The binder covers a patch of the archaeal large ribosomal subunit protein eL30 where loops run between helices and the end of a strand. Prolines, phenylalanines and leucines share this surface with serines and an arginine. All structures and binding outcomes here come from computation, with nothing measured.

Target sequence: MAKKKTAESESLTLSKAIRMAVDSGKVEFGSRAAVKRSLLGKSKLIVLSSNCPSLTKNSIEKFCKLSSVPILDFDGSSLELGSVCGKPFPVSALCINEAGNSTILSFAKKTQ

Starting design, a 73-residue minibinder: MFKTIEEAIEALLERVEELFGEHPDSQAYIHWVDDLEEIKEDESYYSKFDSFDDLYEQLKKDIDLSAYMFYNN

Predicted complex (target, then binder):
Amino acid sequence: MAKKKTAESESLTLSKAIRMAVDSGKVEFGSRAAVKRSLLGKSKLIVLSSNCPSLTKNSIEKFCKLSSVPILDFDGSSLELGSVCGKPFPVSALCINEAGNSTILSFAKKTQ
Amino acid sequence: MFKTIEEAIEALLERVEELFGEHPDSQAYIHWVDDLEEIKEDESYYSKFDSFDDLYEQLKKDIDLSAYMFYNN
């Protein structure tokens, strides 16, 4: 029971939480939006794909640390994250500006 | 056979133009162009591939799947 609850179950619920935030909240897609939002501190959570370009990821991490915006690493490629969002394009970075009905913000509070 | 990252990315950009060029204001077109230009400038990203041909083949598969999703769902 506990093993299923940890890795695989959390990955599935994270994907559902991301999609709920896209469908019911306010989000922005793309690394350019994420750099801007992290710099301004105008986002609730930034989600990064595993293949987010390192220069962009480093900038986002630096700005989020300064602006106190949490970061969540998505365990999948940018195309996988795009598919989770219901979009036919890669999403290397996703800005959750309003979570809507999603529990996505609780994933950031848990540890990551 | 690609000798530089620039050659591989240019070929990928041509593929994006082939598949999405009639929709230049679409998010799919815009985000693919942005991503490919970012990859071109990021040696730490593209050096993970064994060759520029391998990078091209992987990204071409991703672009083709994206186009399938764009036009069919």
């Amino acid at each position: 029971m506990a093993k299923k609850k940890t890795a695989e179950s959390e990955s599935l619920t994270l994907s559902k939480a991301i999609r709920m935030a896209v469908d019911s909240g306010k989000v922005e897609f793309g690394s350019r939006a994420a750099v801007k939002r992290s710099l301004l501190g105008k986002s609730k959570l930034i989600v990064l794909s595993s293949n987010c370009p390192s220069l962009t990821k480093n900038s986002i991490e630096k700005f989020c640390k300064l602006s106190s915006v949490p970061i969540l690493d998505f365990d999948g490629s940018s195309l996988e994250l795009g598919s989770v969002c219901g979009k036919p394009f890669p999403v290397s970075a996703l800005c959750i500006n309003e979570a809507g009905n999603s529990t996505i913000l609780s994933f950031a509070k848990k540890t990551q | 056979m690609f000798k530089t990252i620039e050659e591989a990315i240019e070929a990928l950009l041509e593929r994006v133009e082939e598949l999405f060029g009639e929709h230049p204001d679409s998010q799919a077109y815009i985000h693919w162009v942005d991503d490919l230009e970012e990859i071109k400038e990021d040696e730490s990203y593209y050096s993970k591939f064994d060759s520029f041909d391998d990078l091209y083949e992987q990204l071409k598969k991703d672009i083709d799947l994206s186009a399938y999703m764009f036009y069919n769902n």

Every substitution is in the binder, and each trial builds on the incumbent, the best design so far.

Trial 1 takes histidine 31 to glutamine and methionine 69 to arginine. By the model's reckoning, the variant is about as good a binder as the incumbent. His31, in helix 2, lies against target Phe29 and Phe89; glutamine keeps Phe89 and trades the other ring contact for a hydrogen bond to the Phe29 backbone. In helix 4, arginine rests on target Pro88 as methionine does. The starting design stays.

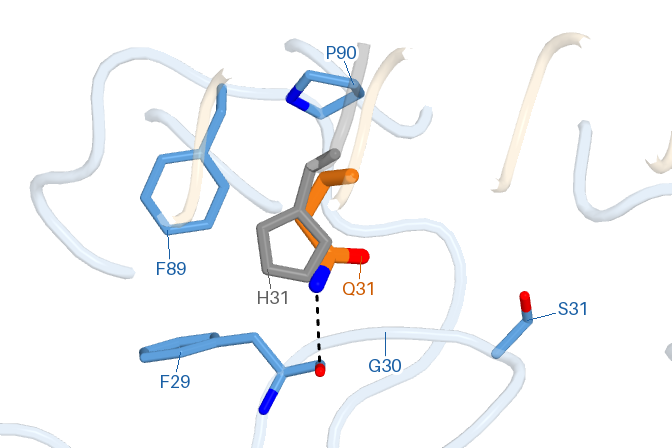
Histidine 31 to glutamine near target Phe29 and Phe89, with the old side chain gray, the new one orange and target residues blue. The close-ups each come from a single predicted structure, whose polar contacts are dashed; the discussion ignores those that don't recur across predictions.

Trial 2 takes serine 44 to glycine and methionine 69 to arginine. The predicted grip on the target is about as tight as before. Glycine gives up the hydrogen bond from helix 3 to target Ser54, while arginine exchanges packing on target Pro88 for a hydrogen bond to the Leu79 backbone. These effects may be small or may cancel, and neither substitution is kept.

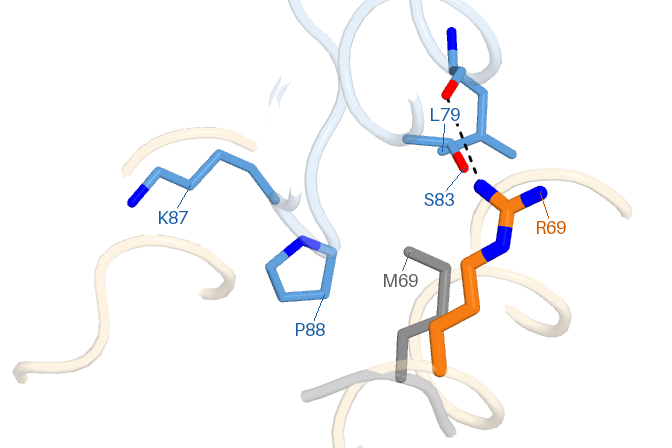
Methionine 69 to arginine among target Leu79, Ser83, Lys87 and Pro88.

In trial 3, alanine 28 to glycine with phenylalanine 70 to leucine produces looser predicted binding than the incumbent. Ala28 sits against target Phe89 and Phe70 against target Pro88, but the variant cannot be placed reliably. Both substitutions remove nonpolar surface, and glycine may also loosen helix 2.

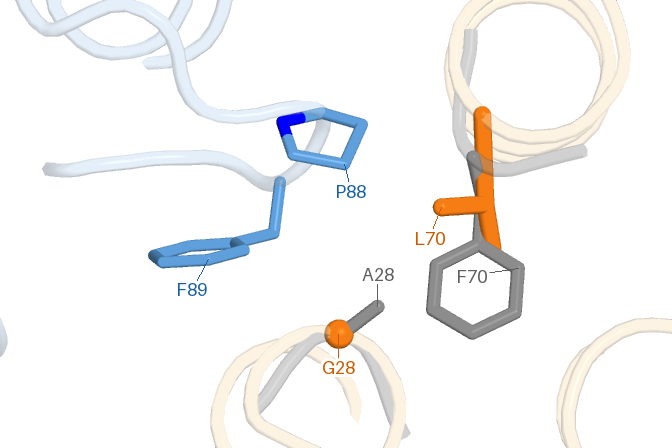
Alanine 28 to glycine and phenylalanine 70 to leucine beside target Pro88 and Phe89.

Trial 4, tryptophan 32 to tyrosine with aspartate 35 to asparagine, is predicted to bind far more loosely. In the incumbent's helix 2, Trp32 rests on target Pro90, while Asp35 only grazes Pro90 and Ser92. The variant's placement is uncertain, though a smaller ring could plausibly cover the proline less well.

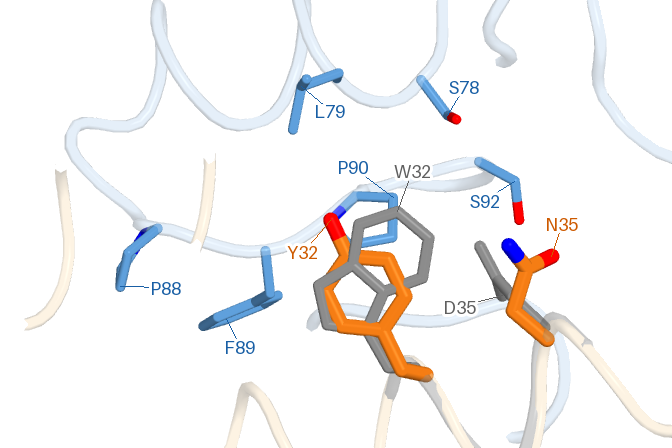
Tryptophan 32 to tyrosine and aspartate 35 to asparagine, overlaid on the earlier design's pose near target Pro90 and Ser92.

Trial 5 takes histidine 31 to tryptophan and methionine 69 to tryptophan. Per the model, the pair probably lowers affinity sharply. No dependable complex emerges. The original side chains already lie against target Phe29, Phe89 and Pro88, so there may be too little room for either large, rigid replacement.

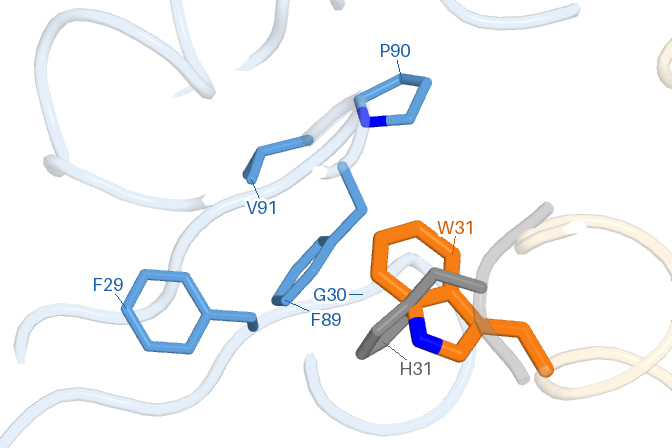
Histidine 31 to tryptophan near target Phe29, Phe89 and Pro90.

Introduced in trial 6, aspartate 35 to leucine and leucine 65 to isoleucine give a predicted affinity that is greatly improved. Where aspartate hardly reaches the target, Leu35 settles against target Pro53 and Pro90. Proline rings are nonpolar, and a leucine can cover them without the cost of burying a charge. Ile65, in helix 4, retains the contact with target Leu79. The new contacts point toward position 35, although neither substitution is tested alone. Both carry forward in the new incumbent.

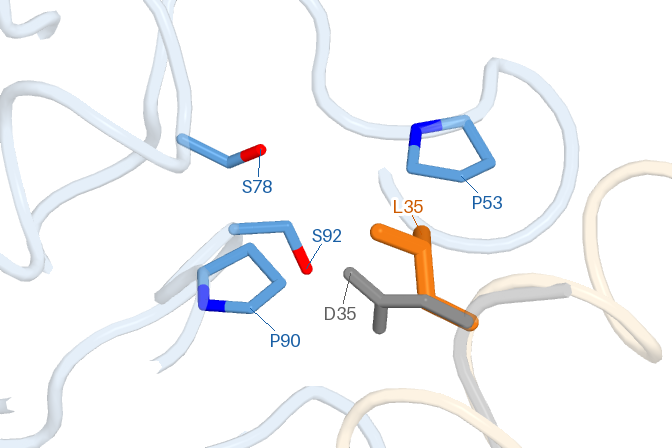
Aspartate 35 to leucine among target Pro53, Ser78, Pro90 and Ser92.

Trial 7 takes isoleucine 39 to glutamine and aspartate 62 to asparagine. The model reckons this variant a much weaker binder than the incumbent. Ile39, in helix 2, just brushes target Pro53, and Asp62, in helix 4, leans on target Leu79. With no trustworthy structure for the variant, these contacts leave the loss unexplained.

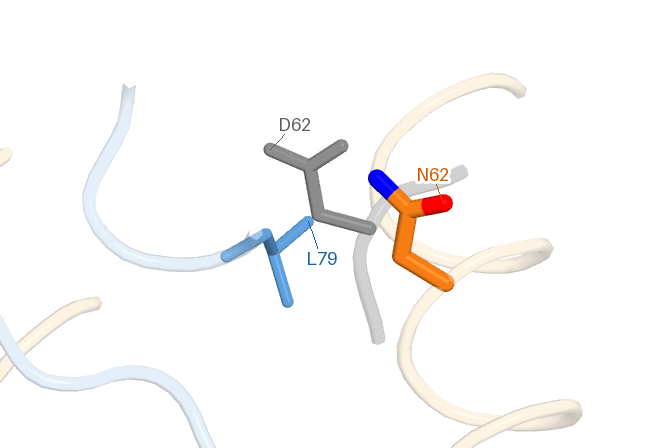
Aspartate 62 to asparagine beside target Leu79.

With tryptophan 32 to glutamine and glutamate 38 to glutamine in trial 8, the modelled grip is far looser than before. The incumbent's Glu38 hydrogen-bonds to target Ser31 and Thr56 and lies against Pro53. The variant finds no convincing position. An amide may accept those bonds less well than a carboxylate, and the ring covering target Pro90 is gone too.

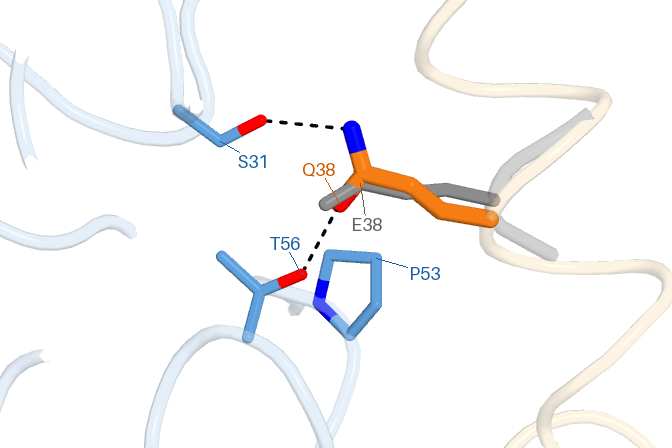
Glutamate 38 to glutamine near target Ser31, Pro53 and Thr56.

In trial 9, alanine 28 to glutamate with leucine 35 to isoleucine produces much looser predicted binding. The new contacts cannot be read with confidence. Glutamate would put a charge where alanine meets target Phe89, and isoleucine, branching nearer the backbone, may fit target Pro53 and Pro90 less well than leucine.

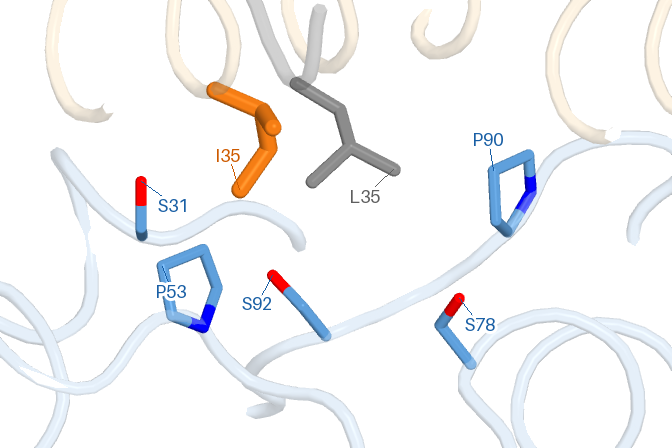
Leucine 35 to isoleucine near target Pro53 and Pro90.

Trial 10, histidine 31 to glutamine with methionine 69 to arginine, is predicted to bind more tightly than the incumbent. As in trial 1, Gln31 bonds to the backbone of target Phe29 while touching Phe89, and Arg69 lies on target Pro88. Binder Asp42, in a loop, also gains a hydrogen bond to target Ser54. This pair makes little difference in the starting design, so its benefit may depend on Leu35 and Ile65 being present. Both substitutions join the incumbent.

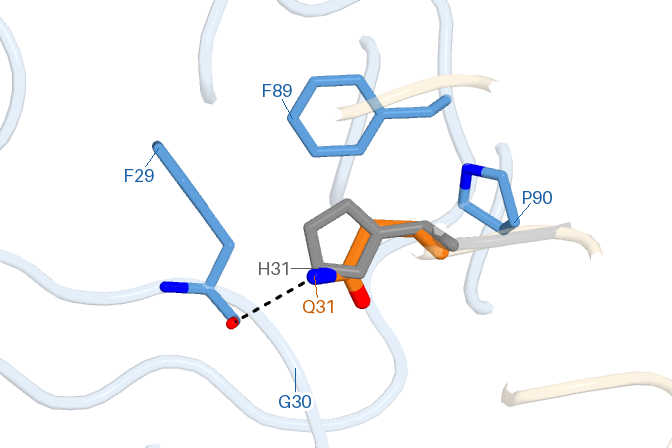
Histidine 31 to glutamine beside target Phe29, Gly30, Phe89 and Pro90.

Trial 11 takes alanine 28 to phenylalanine and glutamine 31 to isoleucine. According to the model, affinity probably falls steeply. Phe28 reaches target Pro88 as well as Phe89, and Ile31 touches Phe89 and Pro90. However, isoleucine cannot make the bond to the target's Phe29 backbone, and binder Ile65 leaves target Leu79. The extra bulk may shift the binder out of its seat.

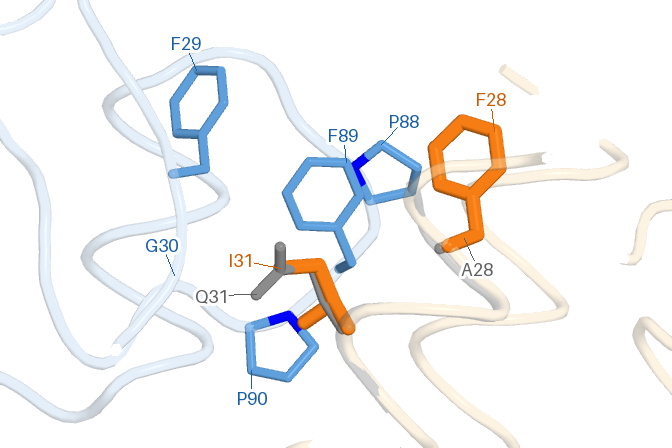
Glutamine 31 to isoleucine and alanine 28 to phenylalanine near target Phe29, Pro88, Phe89 and Pro90.

Introduced in trial 12, glutamine 27 to arginine and tryptophan 32 to methionine leave predicted affinity badly compromised. The original residues, both in helix 2, rest on target Phe89 and Pro90 respectively, and the variant's position is unresolved. Tyrosine, glutamine and now methionine at position 32 all accompany large losses, suggesting that the broad tryptophan ring matters, though each comes with another substitution.

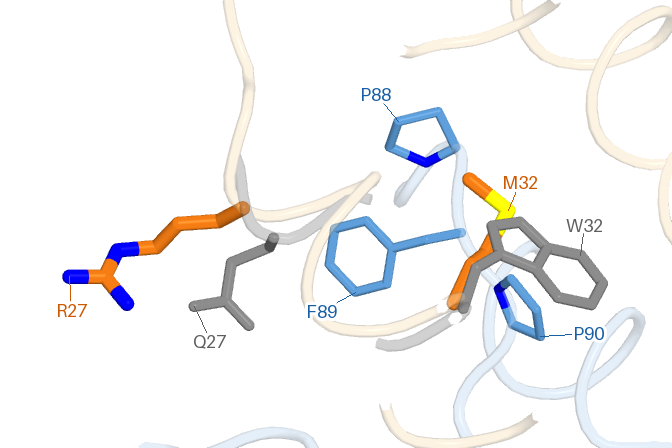
Glutamine 27 to arginine and tryptophan 32 to methionine beside target Pro88, Phe89 and Pro90.

Trial 13 takes aspartate 34 to glutamate and aspartate 62 to valine. By the model's estimate, this is a far weaker binder than the incumbent. Asp34, in helix 2, forms a salt bridge with target Arg32; the longer glutamate still touches that arginine but hydrogen-bonds to target Ser31 instead. Val62 stays on target Leu79, which binder Ile65 loses. Binder Arg69 gains bonds to target Ser83 and the Lys87 backbone, apparently without compensating.

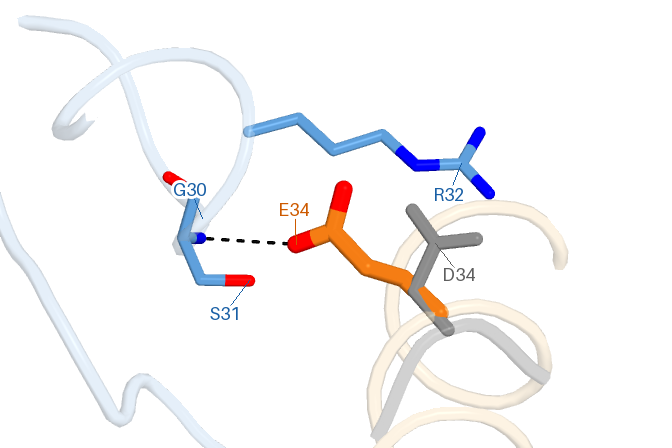
Aspartate 34 to glutamate near target Gly30, Ser31 and Arg32.

With leucine 35 to tyrosine and aspartate 62 to histidine in trial 14, the computed grip is much looser than before. Tyr35 keeps target Pro90 but misses Pro53, while His62 remains on target Leu79. Binder Asp42, Tyr45 and Ile65 lose their packing against target Leu55, Pro53 and Leu79 respectively. Such scattered losses suggest that the larger side chains prop the surfaces apart.

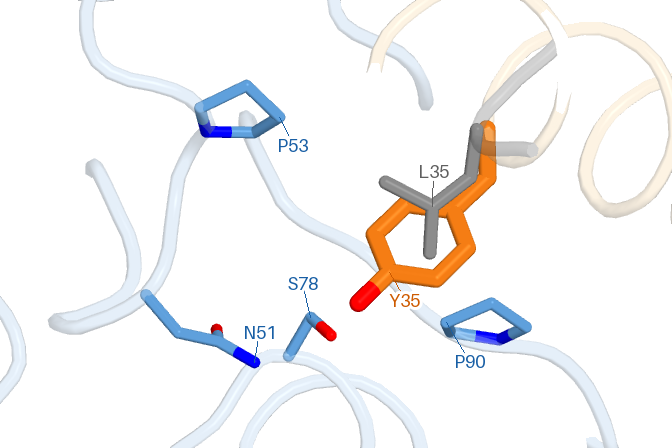
Leucine 35 to tyrosine among target Asn51, Pro53, Ser78 and Pro90.

In trial 15, glutamine 31 to threonine with tyrosine 68 to aspartate produces far looser modelled binding. Threonine touches target Phe89 and Pro90 but seems too short to bond to the Phe29 backbone. Binder Asp42 trades a hydrogen bond to target Ser54 for simple contact, while Arg69 gains a bond to the target's Leu79 backbone. Position 68, in helix 4, has no lasting target contact with either side chain, so any effect there is likely indirect.

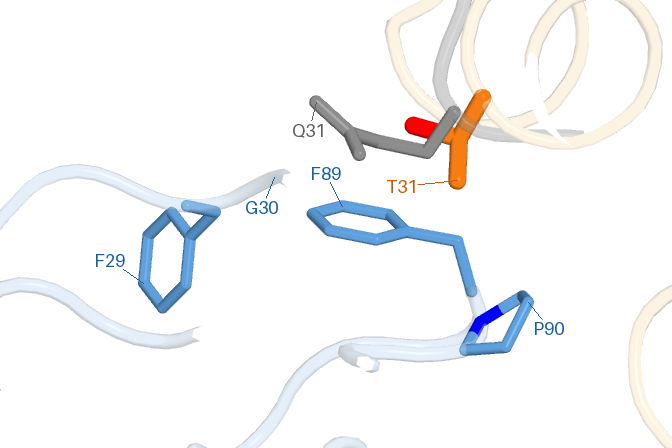
Glutamine 31 to threonine near target Phe29, Phe89 and Pro90.

Trial 16, glutamine 31 to threonine with arginine 69 to phenylalanine, is expected to bind much more loosely. Phe69 keeps the contact with target Pro88. Thr31 again touches target Phe89 and Pro90 without bonding to Phe29, and binder Asp42 again loses its bond to target Ser54. The repeated pattern casts suspicion on threonine without isolating it.

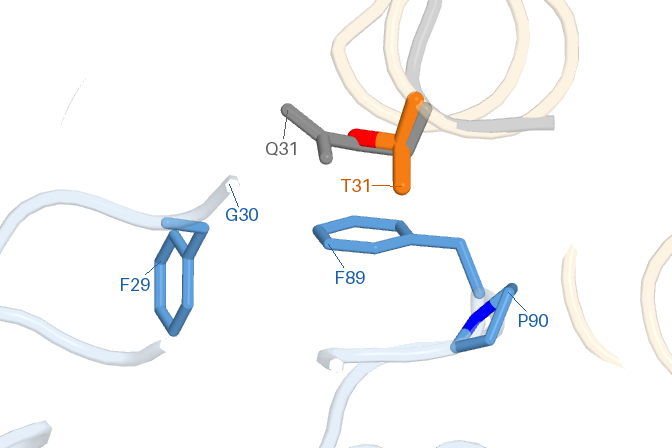
Glutamine 31 to threonine beside target Phe29, Gly30, Phe89 and Pro90.

Trial 17 takes glutamine 27 to aspartate and serine 66 to glycine. Per the model, the pair probably lowers affinity greatly. Asp27 still meets target Phe89, but brings a negative charge beside the ring. Glycine removes the hydroxyl that bonds to the target's Pro88 backbone and may destabilize helix 4. Binder Asp42 also slips off target Leu55.

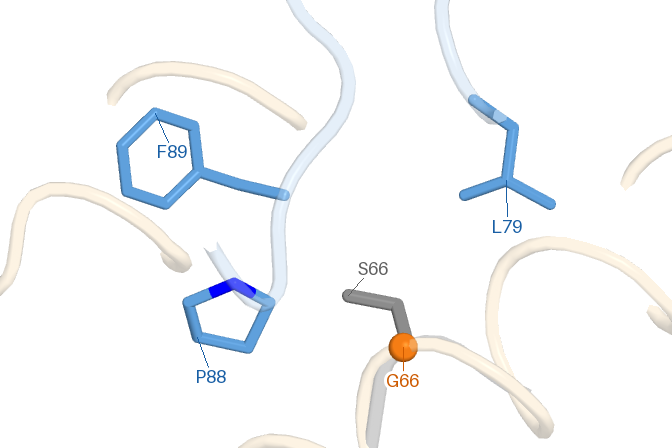
Serine 66 to glycine near target Leu79, Pro88 and Phe89.

The best design overall is the incumbent from trial 10, carrying Gln31, Leu35, Ile65 and Arg69. Its interface is confidently modelled, and its predicted binding is far stronger than that of the starting design.

Final sequence: MFKTIEEAIEALLERVEELFGEHPDSQAYIQWVDLLEEIKEDESYYSKFDSFDDLYEQLKKDIDISAYRFYNN

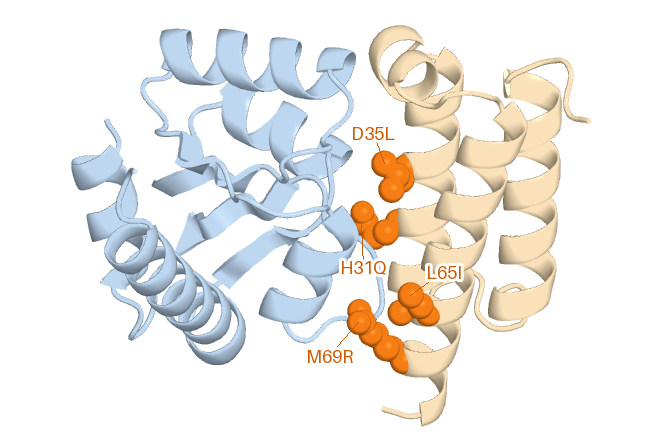
The final complex, with the target pale blue, the binder pale orange and side chains that differ from the start as orange spheres.

Against this target, the predictions favor closely fitted cover for the Pro88 to Pro90 loop and for Pro53. On the binder, that means leucine at 35 spanning Pro53 and Pro90, tryptophan at 32 on Pro90, a small alanine at 28 and a neutral glutamine at 27 against Phe89, and phenylalanine at 70 with a flexible arginine at 69 on Pro88. Binder Asp62 and Ile65 cover target Leu79.

Polar partners of the right length complete the favored interface: binder Gln31 for the target's Phe29 backbone, Asp34 for Arg32, Glu38 for Ser31, Asp42 for Ser54 and Leu55, and Ser66 for the Pro88 backbone. Binder Ser44 appears more dispensable.

Because substitutions come in pairs, individual preferences remain inferences. The predictions disfavor bulky aromatics at binder positions 28, 31, 35 and 69, branching near the backbone at 31 and 35, negative charge beside target Phe89, glycine at 28 or 66, and replacing binder Trp32 or Asp62.